# Reshaping a minibinder against an Sm-like protein

The starting design was a 94-residue minibinder, modelled with its second strand paired along a strand of the target and its second helix lying against neighbouring loops. That target was a putative snRNP Sm-like protein from Nitrososphaerota.

Target sequence: MSENFSMLFLKCINKKITLRMNNGKTINGMLVEYDEFMNMTLNDAREESNENFKNLGNTLIRGSSITAIVLPDEN

Starting design: DELDKDGIVRRRYPLPEKYHELAKKKGLKGRELEFEFKDYDLAVVFDVENGIPIYELRIRPKKKFSKKALKKLVKKVKKNAEKYMVAAFNILAN

Along the paired strands, binder Glu34 and Glu36 made backbone hydrogen bonds, while Phe35 rested on target Ile69 and Leu71. From the helix, binder Tyr84 met target Leu8, and Ile91 met target Met38.

Every structure here was computed, and the effect of each replacement was inferred from the predicted interface rather than measured. Each variant was compared with its parent, the best design up to that point.

## 1. p.Glu34Lys + p.Ile91Tyr

The variant p.Glu34Lys + p.Ile91Tyr was predicted to bind more weakly. Binder Glu34 had paired with the backbone of target Ile69, and Ile91 had touched target Met38. The variant could not be placed reliably, so neither the charge reversal nor the larger ring could be singled out.

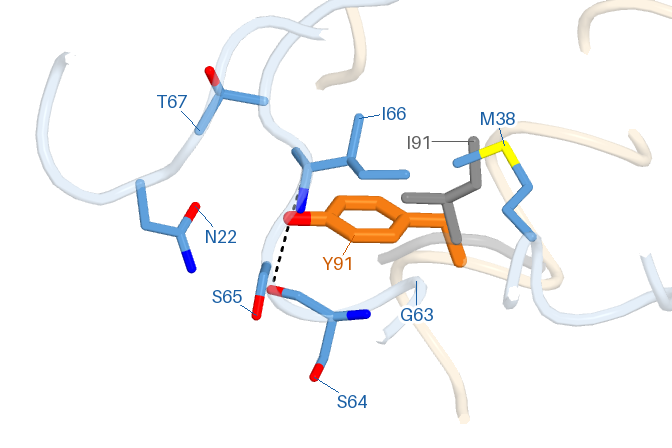
The p.Ile91Tyr site, with the old side chain gray, the new one orange, and target residues, including Met38 and Ile66, blue. Here and below, any dashes link polar atoms that lie close in one sampled model; the text follows the consensus of the predictions, so the two can differ.

## 2. p.Tyr19Asn + p.Lys83Gln

Together, p.Tyr19Asn + p.Lys83Gln were expected to enhance affinity greatly, and both were carried forward. In the binder's first helix, position 19 gave up a faint contact with target Met1. In the second, Lys83 had leaned on target Asn4, whereas Gln83 hydrogen-bonded through its backbone to target Ser6 and lay against Leu8. That closer fit suggested position 83 mattered more, though neither replacement was tried alone.

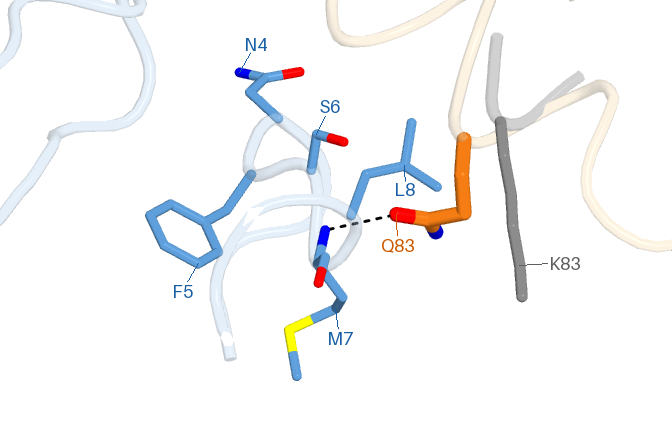
The p.Lys83Gln replacement beside target Asn4, Ser6 and Leu8.

## 3. p.Lys76Tyr + p.Ala87Phe

A much weaker binder was expected from p.Lys76Tyr + p.Ala87Phe. In the parent's second helix, Lys76 met target Glu74 and Ala87 met target Phe9. No dependable arrangement emerged afterwards; perhaps a ring could not fit where a methyl group had been.

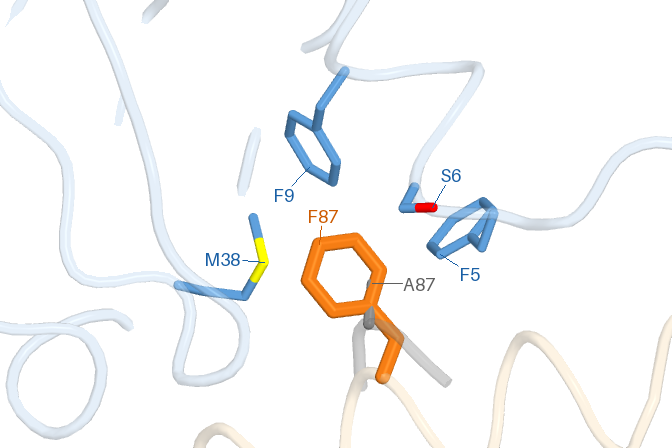
The p.Ala87Phe replacement near target Phe9 and Met38.

## 4. p.Lys38Arg

Predicted affinity was essentially unchanged by p.Lys38Arg, and the parent stayed. This binder loop position kept its backbone hydrogen bond to target Asp73, and arginine added a salt bridge to it. Such charge pairs often yield little when water competes for them.

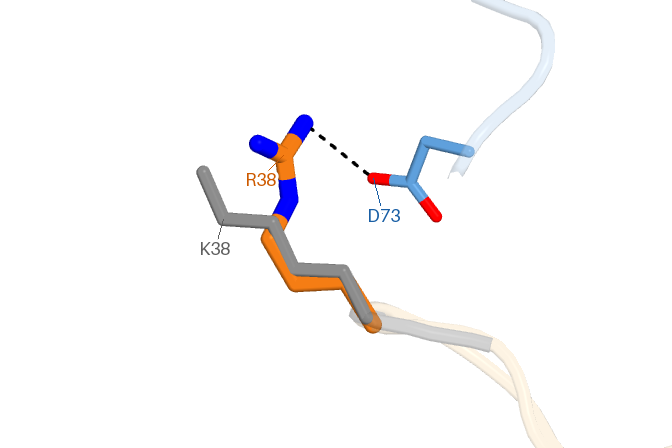
The p.Lys38Arg replacement beside target Asp73.

## 5. p.Lys18Glu

The charge reversal p.Lys18Glu was computed to be neutral and was not kept. This residue of the binder's first helix traded a salt bridge with target Glu3 for hydrogen bonds to target Ser2, apparently an even exchange.

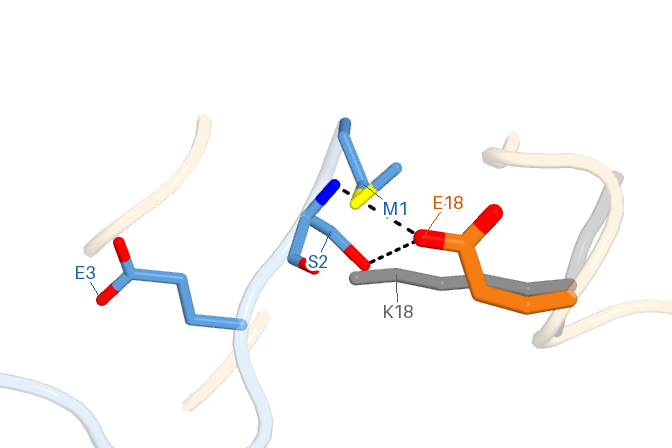
The p.Lys18Glu site with target Met1, Ser2 and Glu3.

## 6. p.Gln83Glu + p.Ile91Phe

The pair p.Gln83Glu + p.Ile91Phe was expected to reduce affinity sharply. Binder Glu83 stayed against target Leu8 but lost the bond to Ser6. Binder Phe91 reached beyond target Met38 to Phe9, Met40, Gly63, Ile66 and Ile69, while binder Lys38 lost its bond to target Asp73. Broader hydrophobic contact did not guarantee a better design.

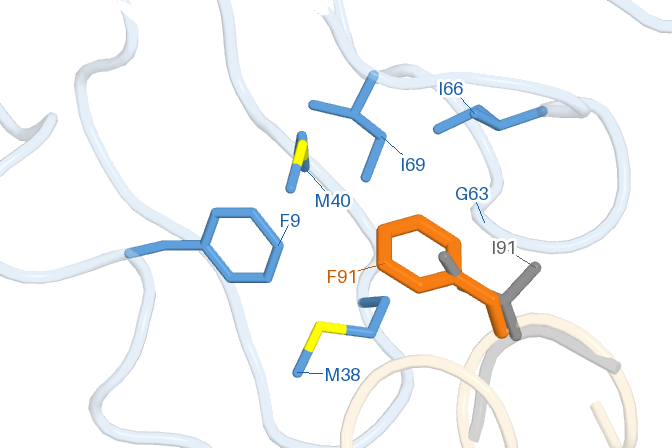
The p.Ile91Phe replacement among target Phe9, Met38, Met40 and Ile66.

## 7. p.Leu33Gln

With p.Leu33Gln, the design was predicted to bind about as tightly, so leucine remained. On the binder strand, Leu33 had only grazed target Ile66 and Thr67. Glutamine hydrogen-bonded to the latter's backbone, possibly just repaying the cost of shedding water.

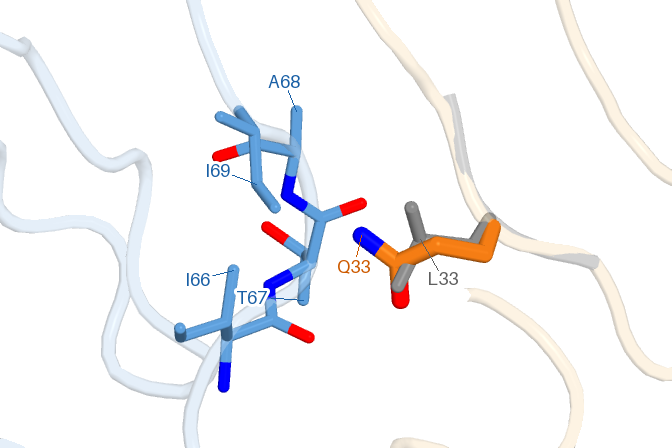
The p.Leu33Gln site alongside target Ile66 and Thr67.

## 8. p.Gln83Glu

On its own, p.Gln83Glu was computed to be unfavorable. The bond to target Ser6 and the contact with Leu8 faded to a light brush against that loop. Because the two side chains are nearly the same shape, the likely cause was exchanging a neutral hydrogen-bond donor for a negative charge.

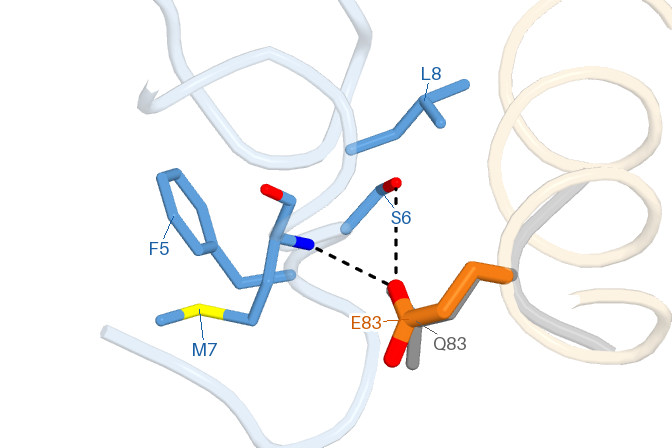
The p.Gln83Glu replacement beside target Ser6, Met7 and Leu8.

## 9. p.Phe35His

The variant p.Phe35His was predicted to bind far more weakly. From the binder strand, Phe35 had nestled against target Phe9, Ile69 and Leu71; with histidine, the complex became uncertain. A smaller, polar ring presumably suited this oily patch poorly.

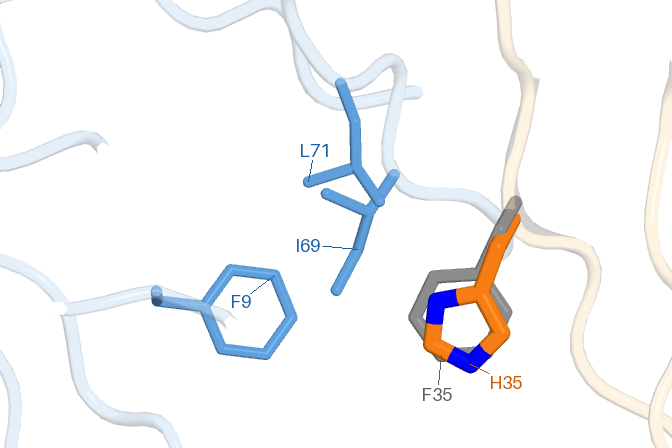
The p.Phe35His site with target Phe9, Ile69 and Leu71.

## 10. p.Phe35Trp + p.Tyr84Ala

Combining p.Phe35Trp + p.Tyr84Ala was computed to be strongly unfavorable. The binder no longer had a well-defined placement. Tryptophan may have crowded the patch around target Ile69, alanine may have uncovered target Leu8, or both.

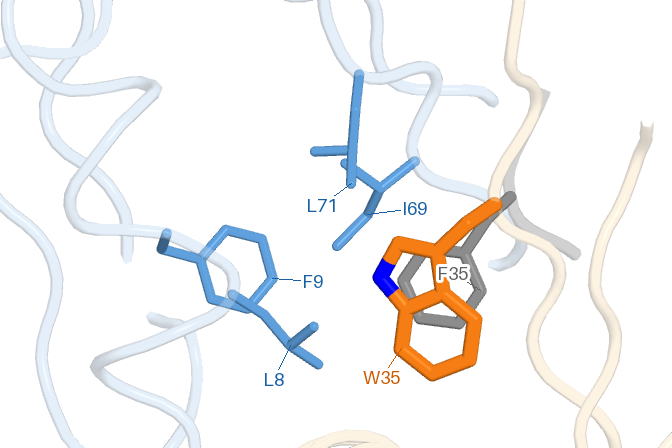
The p.Phe35Trp replacement near target Leu8, Phe9, Ile69 and Leu71.

## 11. p.Asn90Ile

The replacement p.Asn90Ile was expected to reduce affinity. From the binder's second helix, Asn90 had hydrogen-bonded to the backbones of target Asn4 and Glu36. Isoleucine instead touched target Phe5, Phe37 and Met38, which apparently did not make up for losing that polar bridge between loops.

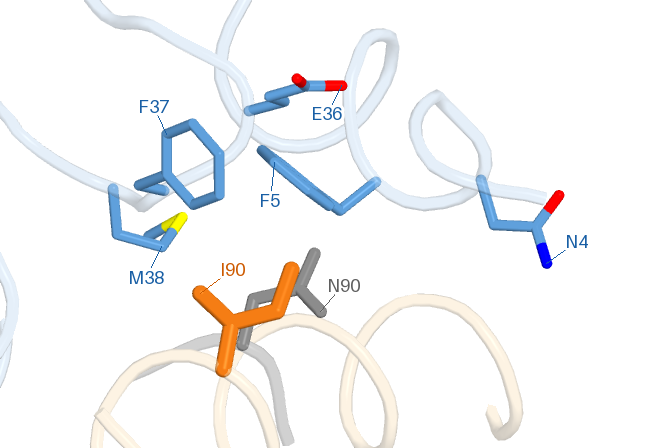
The p.Asn90Ile site among target Asn4, Phe5, Glu36, Phe37 and Met38.

## 12. p.Glu36Trp + p.Lys76Arg

No real change in affinity was predicted for p.Glu36Trp + p.Lys76Arg, and neither was retained. Binder Trp36 preserved the strand pairing but replaced a salt bridge to target Arg20 with simple packing. Binder Arg76 gained a salt bridge to target Glu74. The effects may have cancelled, or both been small.

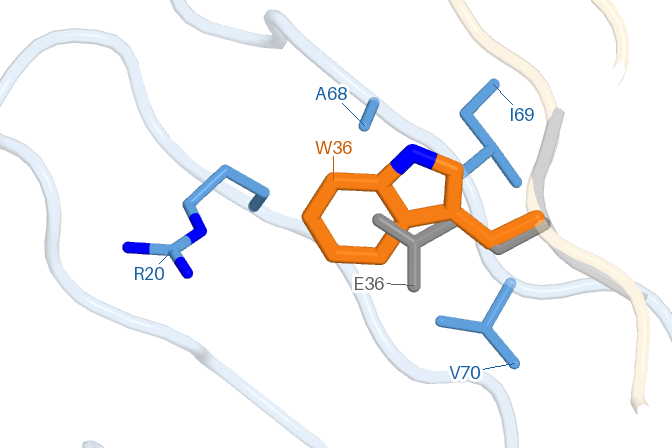
The p.Glu36Trp replacement with target Arg20, Ala68 and Val70.

## 13. p.Lys24Leu

The variant p.Lys24Leu was predicted to bind more tightly and became the parent. Neither side chain at this first-helix position made lasting contact with the target, so direct contacts offered no explanation. Elsewhere, binder Glu36, Val86 and Ile91 gained packing against target Arg20, Phe5 and Ile66, respectively, suggesting an indirect effect through the binder's fold.

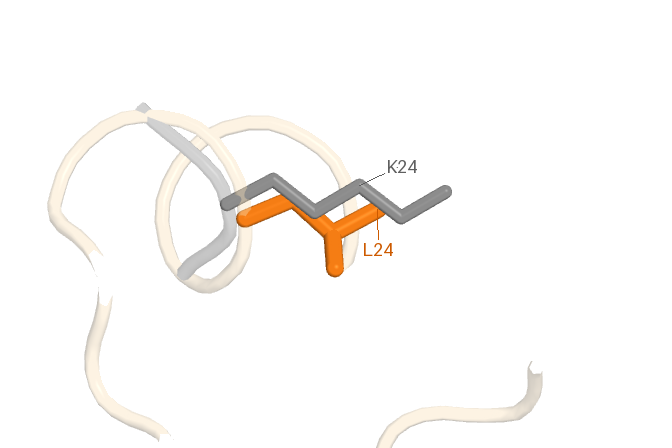
The p.Lys24Leu site, with no target residue near enough to draw.

## 14. p.Val86Ile

The replacement p.Val86Ile left expected affinity where it was, and valine stayed. From the binder's second helix, both side chains lay against target Asn4, Phe5 and Ser6, so the extra carbon found no new partner.

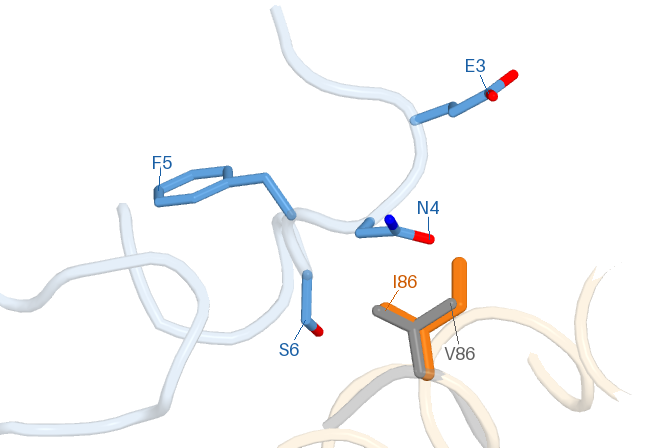
The p.Val86Ile replacement beside target Asn4, Phe5 and Ser6.

## 15. p.Leu33Ile + p.Glu34Ile

A stronger binder was expected from p.Leu33Ile + p.Glu34Ile, and both entered the parent. Binder position 33 still touched target Thr67, while position 34 now paired with the backbone of target Thr67 as well as Ile69. Beta-branched residues favor extended strands, which may have helped the pairing lengthen.

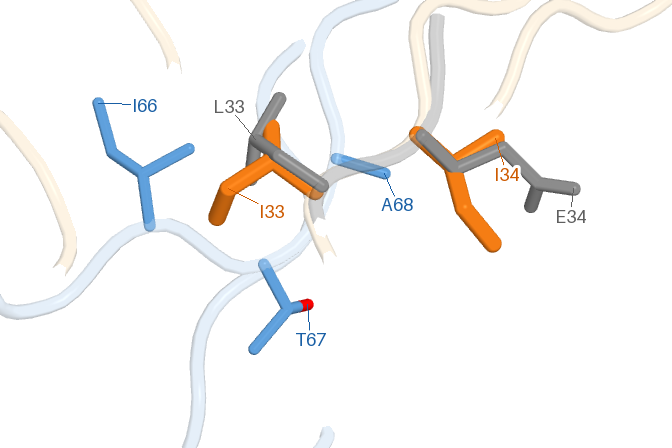
The p.Leu33Ile + p.Glu34Ile pair alongside target Ile66, Thr67 and Ala68.

## 16. p.Tyr84Met + p.Ala87Met

The pair p.Tyr84Met + p.Ala87Met was computed to be unfavorable. Binder Met84 kept target Leu8 and added Phe5, while binder Met87 kept target Phe9 but lost Met38. The binder shifted, drawing its Phe35 off target Ile69 and its Gln83 off target Leu8. As in variant 3, bulk at position 87 was a plausible but unisolated cause.

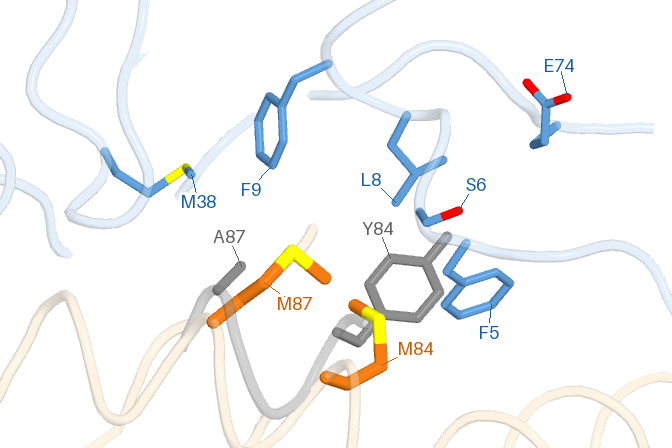
The p.Tyr84Met + p.Ala87Met pair near target Phe5, Leu8, Phe9 and Met38.

## 17. p.Lys76Arg + p.Asn80Lys

With p.Lys76Arg + p.Asn80Lys, predicted binding stayed level and the parent stood. Binder Arg76 touched target Glu74 without the earlier hydrogen bond to its backbone. Binder position 80 swapped contact with target Leu8 for a salt bridge to Glu74, again a charge pair without net benefit.

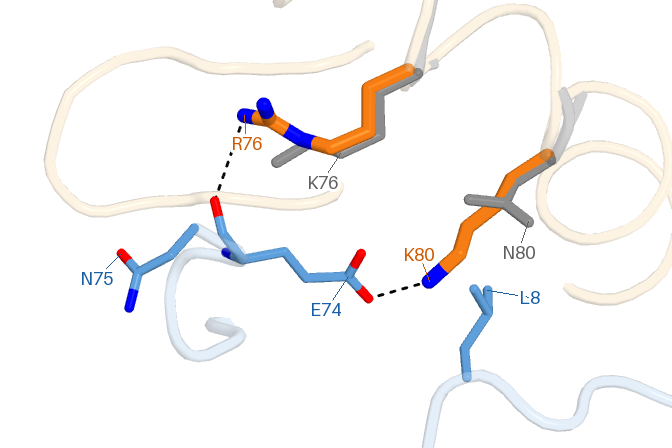
The p.Lys76Arg + p.Asn80Lys pair with target Leu8, Glu74 and Asn75.

## 18. p.Ile34Glu + p.Gln83Lys

Restoring two starting residues, p.Ile34Glu + p.Gln83Lys, was expected to reduce affinity greatly. Binder Glu34 kept the strand pairing. However, binder Gln83 had hydrogen-bonded with target Ser6, Met7 and Leu8, and lysine merely skimmed Ser6. The contacts thus pointed toward position 83, although position 34 may have contributed.

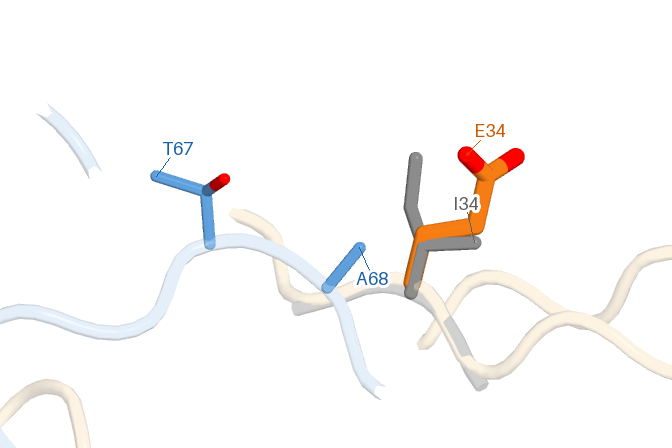
The p.Ile34Glu replacement beside target Thr67 and Ala68.

## 19. p.Lys18Glu + p.Ile34Thr

The variant p.Lys18Glu + p.Ile34Thr was predicted to bind much like its parent and was not adopted. Binder position 18 went from no lasting contact to a glancing one with target Met1. Binder Thr34, also beta-branched, maintained the backbone bonds to target Thr67 and Ile69.

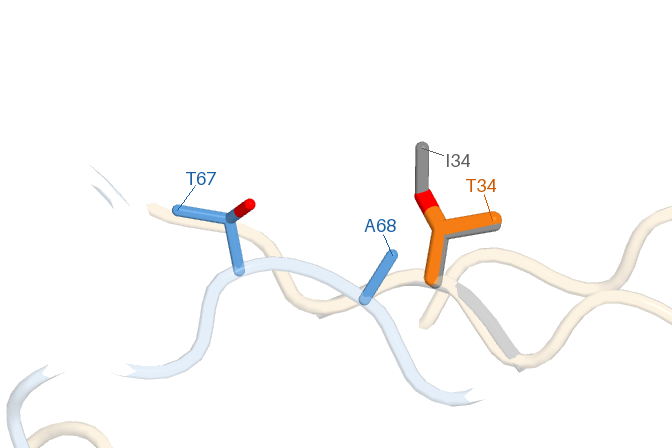
The p.Ile34Thr replacement beside target Thr67 and Ala68.

## What the predictions favored

The best design was variant 15, carrying p.Tyr19Asn + p.Lys24Leu + p.Leu33Ile + p.Glu34Ile + p.Lys83Gln. Its interface was confidently modelled, and it was predicted to bind far more tightly than the start.

Final design: DELDKDGIVRRRYPLPEKNHELALKKGLKGREIIFEFKDYDLAVVFDVENGIPIYELRIRPKKKFSKKALKKLVKKVKKNAEQYMVAAFNILAN

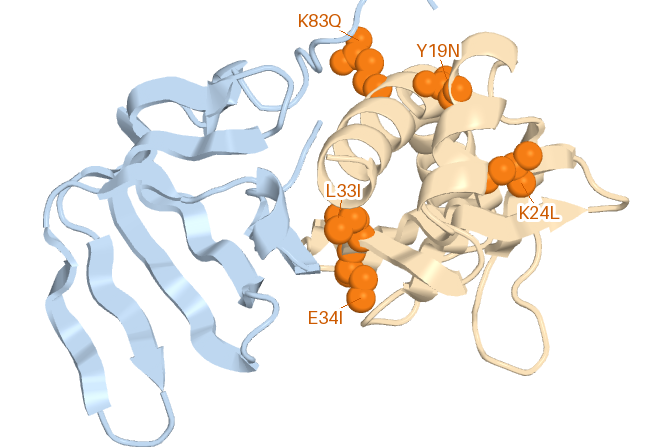
The whole final complex, with the target pale blue, the binder pale orange, and side chains that differ from the start as orange spheres.

The predictions favored a binder strand paired with target Thr67, Ile69 and Leu71, with beta-branched residues at binder positions 33 and 34 and phenylalanine at 35 on the hydrophobic patch. On the binder's second helix, they favored neutral amides at 83 and 90, where these could bond to the backbone of the target's loops. Binder Tyr84, a small Ala87 and an aliphatic Ile91 were best left alone, although each was changed only in combination. Away from the interface, leucine was preferred to lysine at binder position 24.

The binder changes to avoid were a polar ring at 35, a charge at 83, a hydrophobic replacement at 90 and, less certainly, extra bulk at 35, 87 or 91. Added salt bridges to target Asp73 or Glu74 brought no predicted gain.